Researcher: The target is a cupin from an Actinomycetes bacterium, possibly a single domain of it, and the binder is a 94-residue minibinder.

Target sequence: MEITTNKPWGREVLLYQGSGYAVKRIHLNESNQTSLHYHEVKHETILMLKGKLRIEIQESGKVASEIFLASGEHFCISPKIIHRMRSIGEDSIYFEAQTDHLDDVIRISDDFGRN

Starting design: EEEEEEEEEEEEEEENEKKLEELFEILEKIVEAHKNGTEFVSDPLLDYIEAIIKEEENEEVREAAVVVVIVILFLSDKYAKRAREIFKKYVKKR

Predicted structure:
Amino acid sequence: MEITTNKPWGREVLLYQGSGYAVKRIHLNESNQTSLHYHEVKHETILMLKGKLRIEIQESGKVASEIFLASGEHFCISPKIIHRMRSIGEDSIYFEAQTDHLDDVIRISDDFGRN
Amino acid sequence: EEEEEEEEEEEEEEENEKKLEELFEILEKIVEAHKNGTEFVSDPLLDYIEAIIKEEENEEVREAAVVVVIVILFLSDKYAKRAREIFKKYVKKR
């Protein structure tokens, strides 16, 4: 059963949650971005479906960097890695596979004041 | 005529619901096997899932099959490369 949660930058659809793992489909509106955040214990892999996605990445004590995901590409995010997703020029749709720590989010900065 | 169309729509929805239930049962078996240190995934299983992604007309069923592929990519070192290839084919068709 799909569960949709609306966000100020778009929406997320929970597609699967079971036995320690979950998969979501994320709809990130054009030119919007997620919060800058990290996870204490969650492991996740981003799988790009449509659009252009910028991922801002920062490890503790290191210079921030960025990567761009095109359709069909994936990127793994380890716990405690600071990150933010941003749509470039069009809506982005991507999947998130993750360990079942759905509430494991520590926000550092948020365009919509949820910090 | 209208009654006949409604019966066909109800039968298709029931078939799709059964397909979804089967796919999520497969997914649970993959996840449970992984937690127990065993492997449920096989090449015949991936053949089956790939056929659904290629041929299924119902998008919800097709996406559920893609979720199985995504979980295999996330959990299975042995089958991750094949799962990645199947995902890329799905993306190309959209």
């Amino acid at each position: 059963m799909e569960i949709t949660t609306n966000k100020p930058w778009g929406r997320e659809v929970l597609l699967y949650q079971g036995s320690g793992y979950a998969v979501k489909r994320i709809h990130l509106n054009e030119s919007n971005q997620t919060s800058l955040h990290y996870h204490e214990v969650k492991h996740e892999t981003i799988l790009m479906l449509k659009g252009k996605l910028r991922i801002e990445i920062q490890e503790s004590g290191k210079v921030a960097s960025e990567i761009f995901l095109a359709s069909g590409e994936h990127f793994c995010i380890s716990p405690k890695i600071i990150h933010r997703m941003r749509s470039i020029g069009e809506d982005s749709i991507y999947f998130e596979a993750q360990t079942d720590h759905l509430d494991d989010v520590i926000r550092i900065s948020d365009d919509f004041g949820r910090n | 005529e209208e009654e006949e169309e409604e019966e066909e729509e109800e039968e298709e929805e029931e078939e799709n619901e059964k397909k979804l239930e089967e796919l999520f049962e497969i997914l649970e078996k993959i996840v449970e096997a992984h937690k127990n240190g065993t492997e449920f995934v096989s090449d015949p299983l991936l053949d089956y899932i790939e056929a659904i992604i290629k041929e299924e007309e119902n998008e919800e069923v097709r996406e559920a099959a893609v979720v199985v592929v995504i979980v295999i990519l996330f959990l299975s070192d042995k089958y991750a490369k094949r799962a990645r290839e199947i995902f890329k084919k799905y993306v190309k068709k959209r």

How does the binder sit?

Modeller: All structures and outcomes here are computed, not measured. The binder lays three helices against a face made mostly of strands. Helix 1 covers the target's Tyr16, Ser19 and Tyr21. Helix 3 crosses a hydrophobic patch that includes the target's Leu15, Val23, Leu47 and Phe95. Helix 4 lies by the target's Leu47 to Leu49 and Ser71, Gly72 and His74.

Researcher: Could Phe74Leu, in helix 3, boost binding?

Modeller: No, it is predicted to weaken binding greatly. The binder's Phe74 fills a pocket lined by the target's Tyr21, His43, Glu44, Thr45, Ala97, Gln98 and Thr99. Leucine reaches only Thr45, and the binder's Ile70, Leu73 and Phe87 lose contact with the target's Val23, Leu47 and Met48, respectively. This design, at least, seems to rely on the broad ring to stay seated. The starting design remains the current lead.

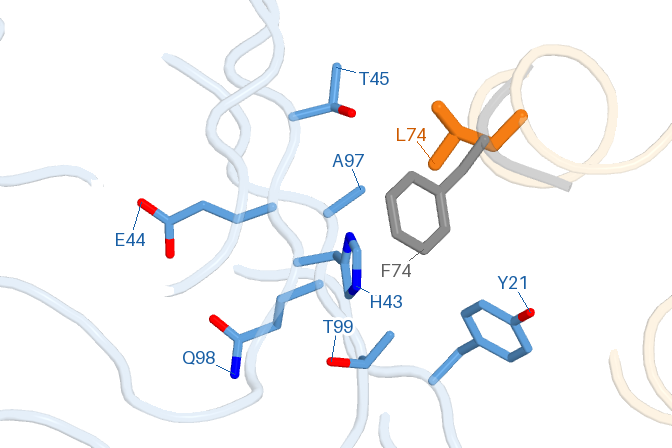
Phe74Leu near the target's Tyr21, His43, Thr45 and Ala97, with the old side chain gray, the new one orange and target residues blue. Only one of the repeated predictions is pictured each time, with dashes for its possible hydrogen bonds; the description keeps to bonds found in a majority of the models.

Researcher: Does Leu27Gln + Glu32Tyr, in helix 1, hurt binding?

Modeller: Yes, predicted binding falls sharply. Gln27 still touches the target's Tyr16, but sets a polar amide where leucine offered hydrocarbon. Tyr32 gives up the glutamate's hydrogen bond to the target's Ser19 and finds no lasting partner. The binder's Lys35, Glu63 and Phe74 also lose some contact. Either mutation could be responsible, and neither is kept.

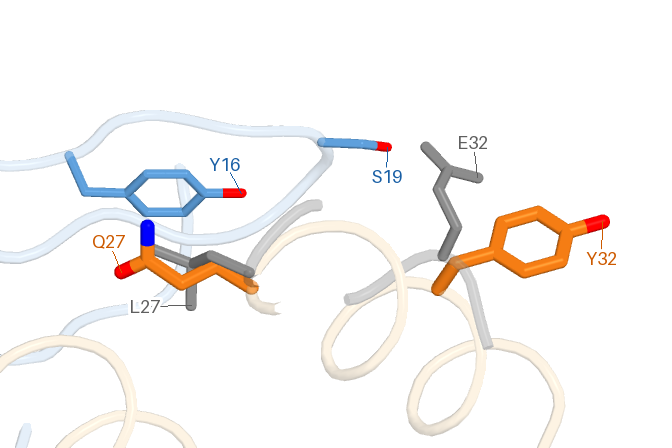
Leu27Gln + Glu32Tyr beside the target's Tyr16 and Ser19.

Researcher: Is Phe74His an upgrade?

Modeller: No, a large predicted downgrade. Histidine hydrogen-bonds to the target's Tyr21 and His43 and still meets Ala97 and Gln98, but leaves Glu44, Thr45 and Thr99. Burying a polar ring means stripping water from it, and the new bonds may not repay that cost. Phe74 stays.

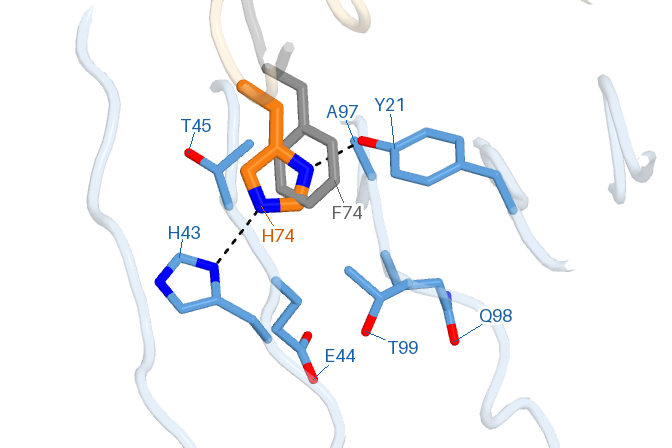
Phe74His among the target's Tyr21, His43, Thr45, Ala97 and Gln98.

Researcher: If we make Ile70Gln, do we lose affinity?

Modeller: Yes, predicted affinity drops steeply, and the binder has no reliable placement. Ile70, in helix 3, nestles among the target's Val23, Leu47 and Phe95. Those side chains cannot hydrogen-bond to an amide, so glutamine would probably be buried with its polar atoms unsatisfied. Isoleucine is retained.

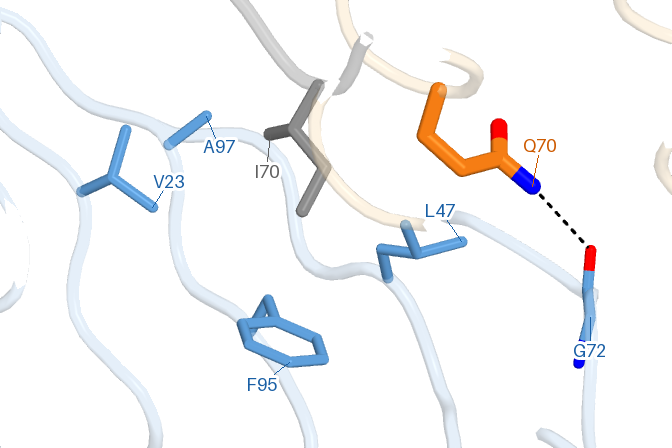
Ile70Gln with the target's Val23, Leu47 and Phe95.

Researcher: Is Glu63Arg + Lys88Glu an upgrade over the current lead?

Modeller: No, it is modelled as a severe downgrade, with the binding arrangement left uncertain. Glu63, in helix 3, forms a salt bridge with the target's Arg25 and touches Leu15 and Phe95, although it also sits near the like-charged Glu2. Arginine would remove that repulsion but put a positive charge by Arg25, plausibly a poor trade. Lys88, in helix 4, rests against the target's Gly72, and its charge reversal may contribute too. Both mutations are dropped.

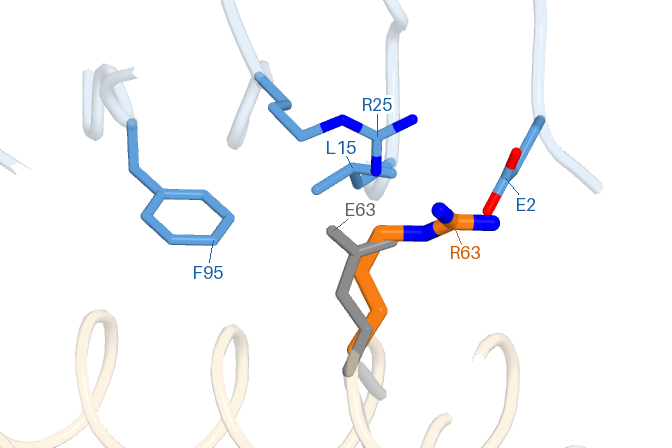
Glu63Arg, laid onto the earlier design's pose, near the target's Glu2, Leu15, Arg25 and Phe95.

Researcher: Could Leu27Glu strengthen binding?

Modeller: No, it likely reduces binding a great deal, and no dependable pose emerges. The binder's Leu27 lies against the target's Tyr16, and an aromatic face is a poor substitute for water around a carboxylate. This mutation comes alone, so it points to a need for a nonpolar side chain here more directly than the glutamine candidate does. The lead is unchanged.

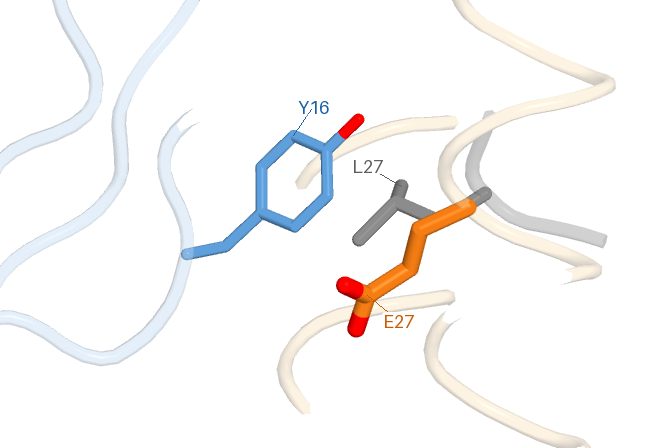
Leu27Glu next to the target's Tyr16.

Researcher: Does Glu60Ala + Leu73Lys, in helix 3, hurt binding?

Modeller: Yes, the predicted loss is large, and it is unclear where the binder would sit. Alanine removes a negative charge near the target's Glu2, which seems harmless in principle. Lysine puts a charge where leucine touches the target's hydrophobic Leu47. That makes it the likelier cause, but the pair does not separate them, and neither goes forward.

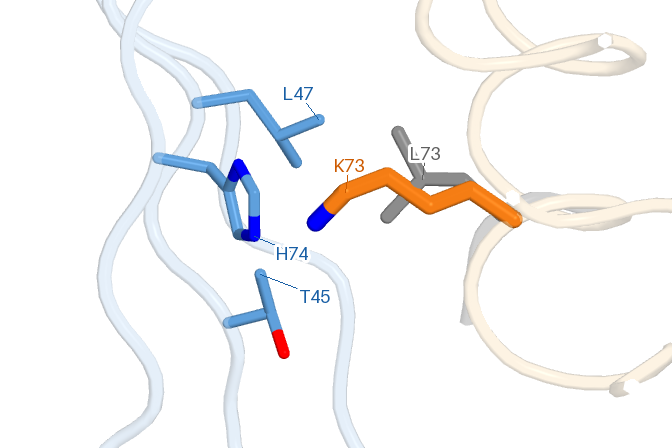
Leu73Lys, laid onto the earlier design's pose, near the target's Thr45, Leu47 and His74.

Researcher: Is Phe74Arg + Tyr90Asn an upgrade?

Modeller: No, it comes out far worse in the predictions. Arg74 touches the target's Tyr21 and hydrogen-bonds to His43 and Thr45, but abandons the rest of the pocket. Asn90, in helix 4, loses the tyrosine's contact with the target's Leu49. The binder's Ile70 also slips off the target's Val23, and Val91 off Gly72. Lost nonpolar contact at either site could outweigh the new bonds. The starting design still leads.

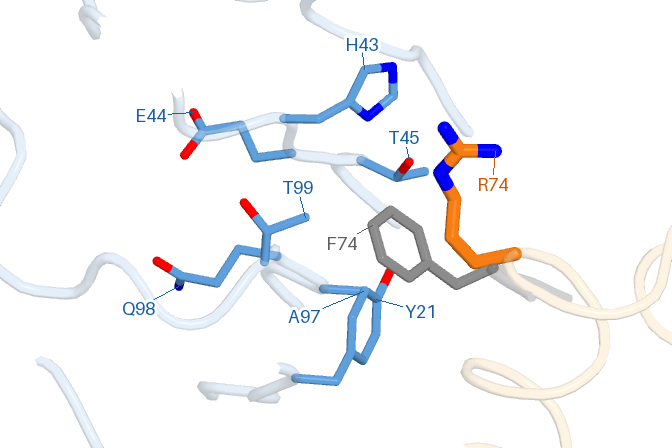
Phe74Arg among the target's Tyr21, His43, Thr45 and Ala97.

Researcher: If we make Val67Phe, do we lose affinity?

Modeller: Yes, expected affinity falls heavily, with no trustworthy pose. Val67, in helix 3, fits against the target's Leu15 and Val23. Phenylalanine is hydrophobic too, so size is the probable trouble: a rigid ring in a valine-sized space could push the helix away. Val67 stays.

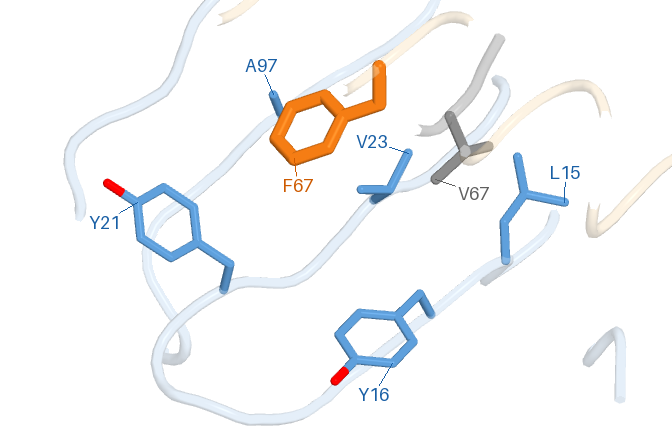
Val67Phe near the target's Leu15, Tyr16, Tyr21 and Val23.

Researcher: Is Arg84Leu an upgrade over the current lead?

Modeller: Yes, a clear predicted upgrade. In helix 4, both arginine and leucine touch the target's His74, so the contacts alone do not explain it. Leucine may cover the ring without the cost of partly burying a charge. This candidate becomes the current lead.

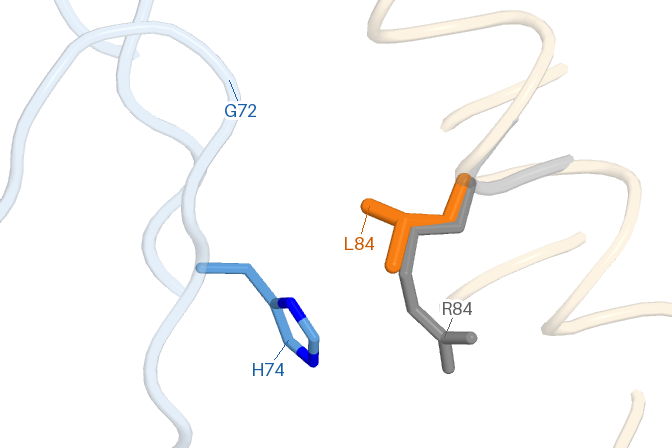
Arg84Leu beside the target's Gly72 and His74.

Researcher: Could Val71Ile + Leu73Phe, in helix 3, boost binding?

Modeller: Yes, it likely boosts binding. Val71 only grazes the target's Val23, whereas the longer isoleucine settles against Val23 and Tyr16. Phe73 keeps the contact with the target's Leu47 and extends to Thr45 and His74, while the binder's Leu84 loses touch with that histidine. Both mutations appear to fill spare room with nonpolar surface, though the credit cannot be divided. They join Arg84Leu in the current lead.

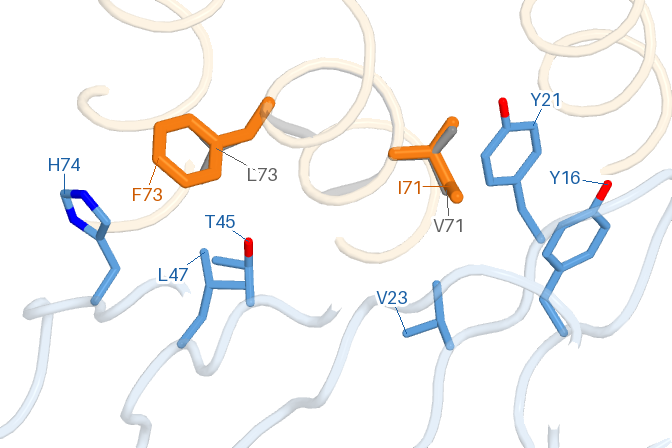
Val71Ile + Leu73Phe with the target's Tyr16, Val23, Thr45, Leu47 and His74.

Researcher: Does Leu27Ile hurt binding?

Modeller: No, predicted binding is essentially unchanged. Isoleucine still meets the target's Tyr16, which suggests that nonpolar character matters more here than exact shape. The binder's Lys35 gains a hydrogen bond to the backbone of the target's Ser19, while His34 leaves the target's Tyr21 and Phe74 loses His43 and Thr99. The lead keeps Leu27.

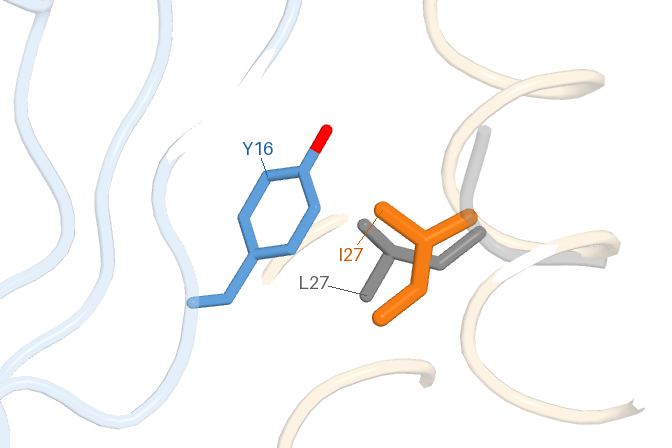
Leu27Ile next to the target's Tyr16.

Researcher: Is Val31Ala + Phe87Tyr an upgrade?

Modeller: No, more of a predicted sidegrade. In helix 1, Ala31 keeps the target's Tyr21 but loses Ser19, as does the binder's Lys35. In helix 4, Tyr87 preserves the ring's contacts with the target's Leu47, Met48, Gly72 and Phe95, and adds hydrogen bonds to the backbone of Leu47 and Met48. A gain and a loss may cancel, or both may be neutral. Neither mutation is adopted.

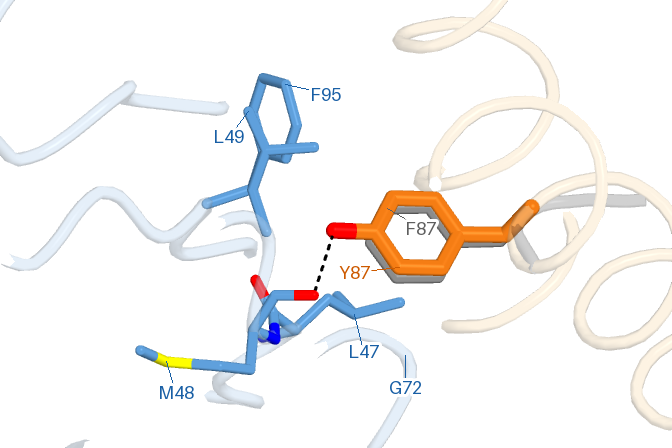
Phe87Tyr among the target's Leu47, Met48, Gly72 and Phe95.

Researcher: If we make Glu28Asp, in helix 1, do we lose affinity?

Modeller: No, modelled affinity holds. The shorter aspartate no longer lies against the target's Tyr16 but still hydrogen-bonds to it. The binder's Lys35 gains a hydrogen bond to the target's Ser19, and Val67 reaches Tyr16. Either acid seems to serve, so the lead keeps Glu28.

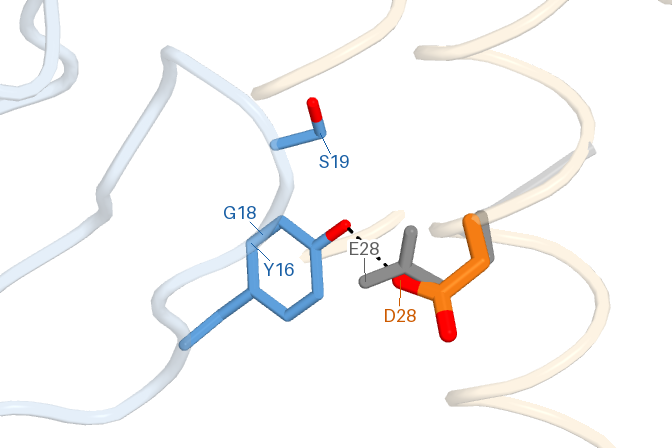
Glu28Asp near the target's Tyr16, Gly18 and Ser19.

Researcher: Is Leu75Val an upgrade over the current lead?

Modeller: No, it is computed to be a sideways move. Valine, in helix 3, maintains leucine's contact with the target's Tyr21, and the binder's His34 gains a hydrogen bond to that tyrosine. A smaller hydrophobic side chain apparently suffices, but brings no advantage and is not carried forward.

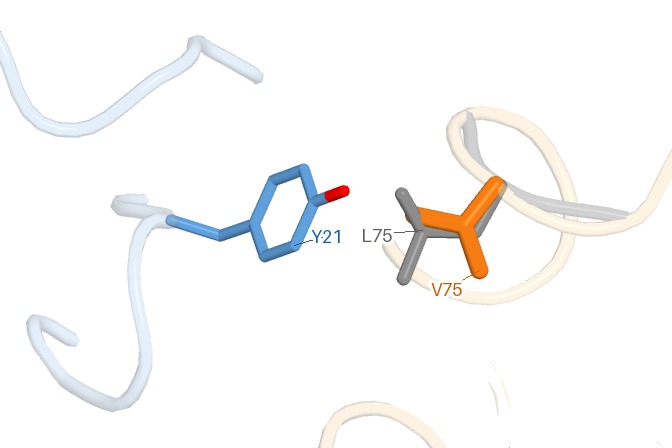
Leu75Val beside the target's Tyr21.

Researcher: Could Ala64Met boost binding?

Modeller: No, binding likely stays level. Ala64, in helix 3, has no consistent contact with the target, and methionine just brushes the target's Leu15. It probably buries too little surface to matter. The lead is unchanged.

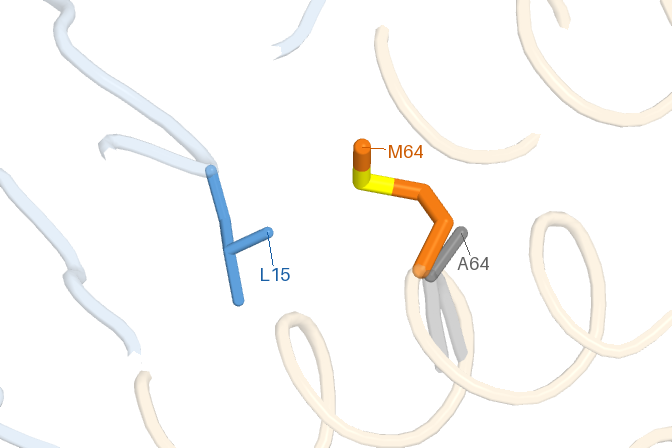
Ala64Met near the target's Leu15.

Researcher: Does Phe74Val hurt binding?

Modeller: No, predicted binding is about the same. Yet valine touches only the target's Thr45, and the binder's His34, Ile70 and Ile71 lose the target's Tyr21, Val23 and Tyr16, respectively. The contacts do not explain this, since leucine sheds the same pocket contacts and fares far worse. That candidate comes from the starting design, however, and the three mutations added since may make the ring less necessary. The lead keeps Phe74.

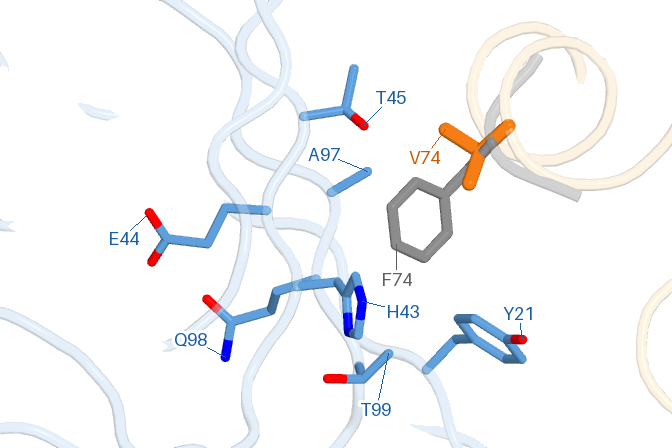
Phe74Val among the target's Tyr21, His43, Thr45 and Ala97.

Researcher: Which design is best overall?

Modeller: The one carrying Val71Ile + Leu73Phe + Arg84Leu. It is predicted to bind better than the start, and its interface is modelled with confidence.

Final design: EEEEEEEEEEEEEEENEKKLEELFEILEKIVEAHKNGTEFVSDPLLDYIEAIIKEEENEEVREAAVVVVIIIFFLSDKYAKRALEIFKKYVKKR

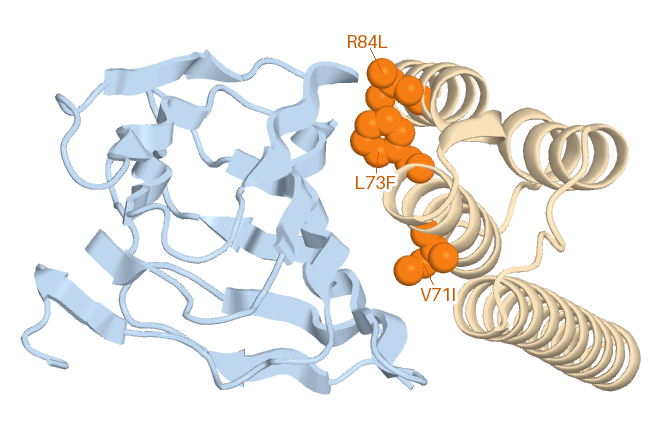
The whole final complex, with the target pale blue, the binder pale orange and the side chains that differ from the start as orange spheres.

Researcher: What does this target want from a binder?

Modeller: The predictions favor a closely fitted hydrophobic stripe on helix 3: a small Val67 against the target's Leu15 and Val23, Ile70 among Val23, Leu47 and Phe95, and Ile71 and Phe73 together extending the coverage. At binder position 74, phenylalanine fills the pocket best, though valine is tolerated in the improved design. Leucine or valine suits position 75.

On helix 1, they favor leucine or isoleucine at 27 and an acid at 28, both facing the target's Tyr16. On helix 4, they favor leucine over arginine at 84, and the design retains an aromatic ring at 87. The salt bridge from the binder's Glu63 to the target's Arg25 looks worth preserving, though it is never tested alone.

They argue against a bulky ring at binder position 67, polar or charged side chains at 27, 70 and 74, and probably a charge at 73. On this face, added hydrogen bonds bring no predicted gain, while well-fitted nonpolar surface appears to.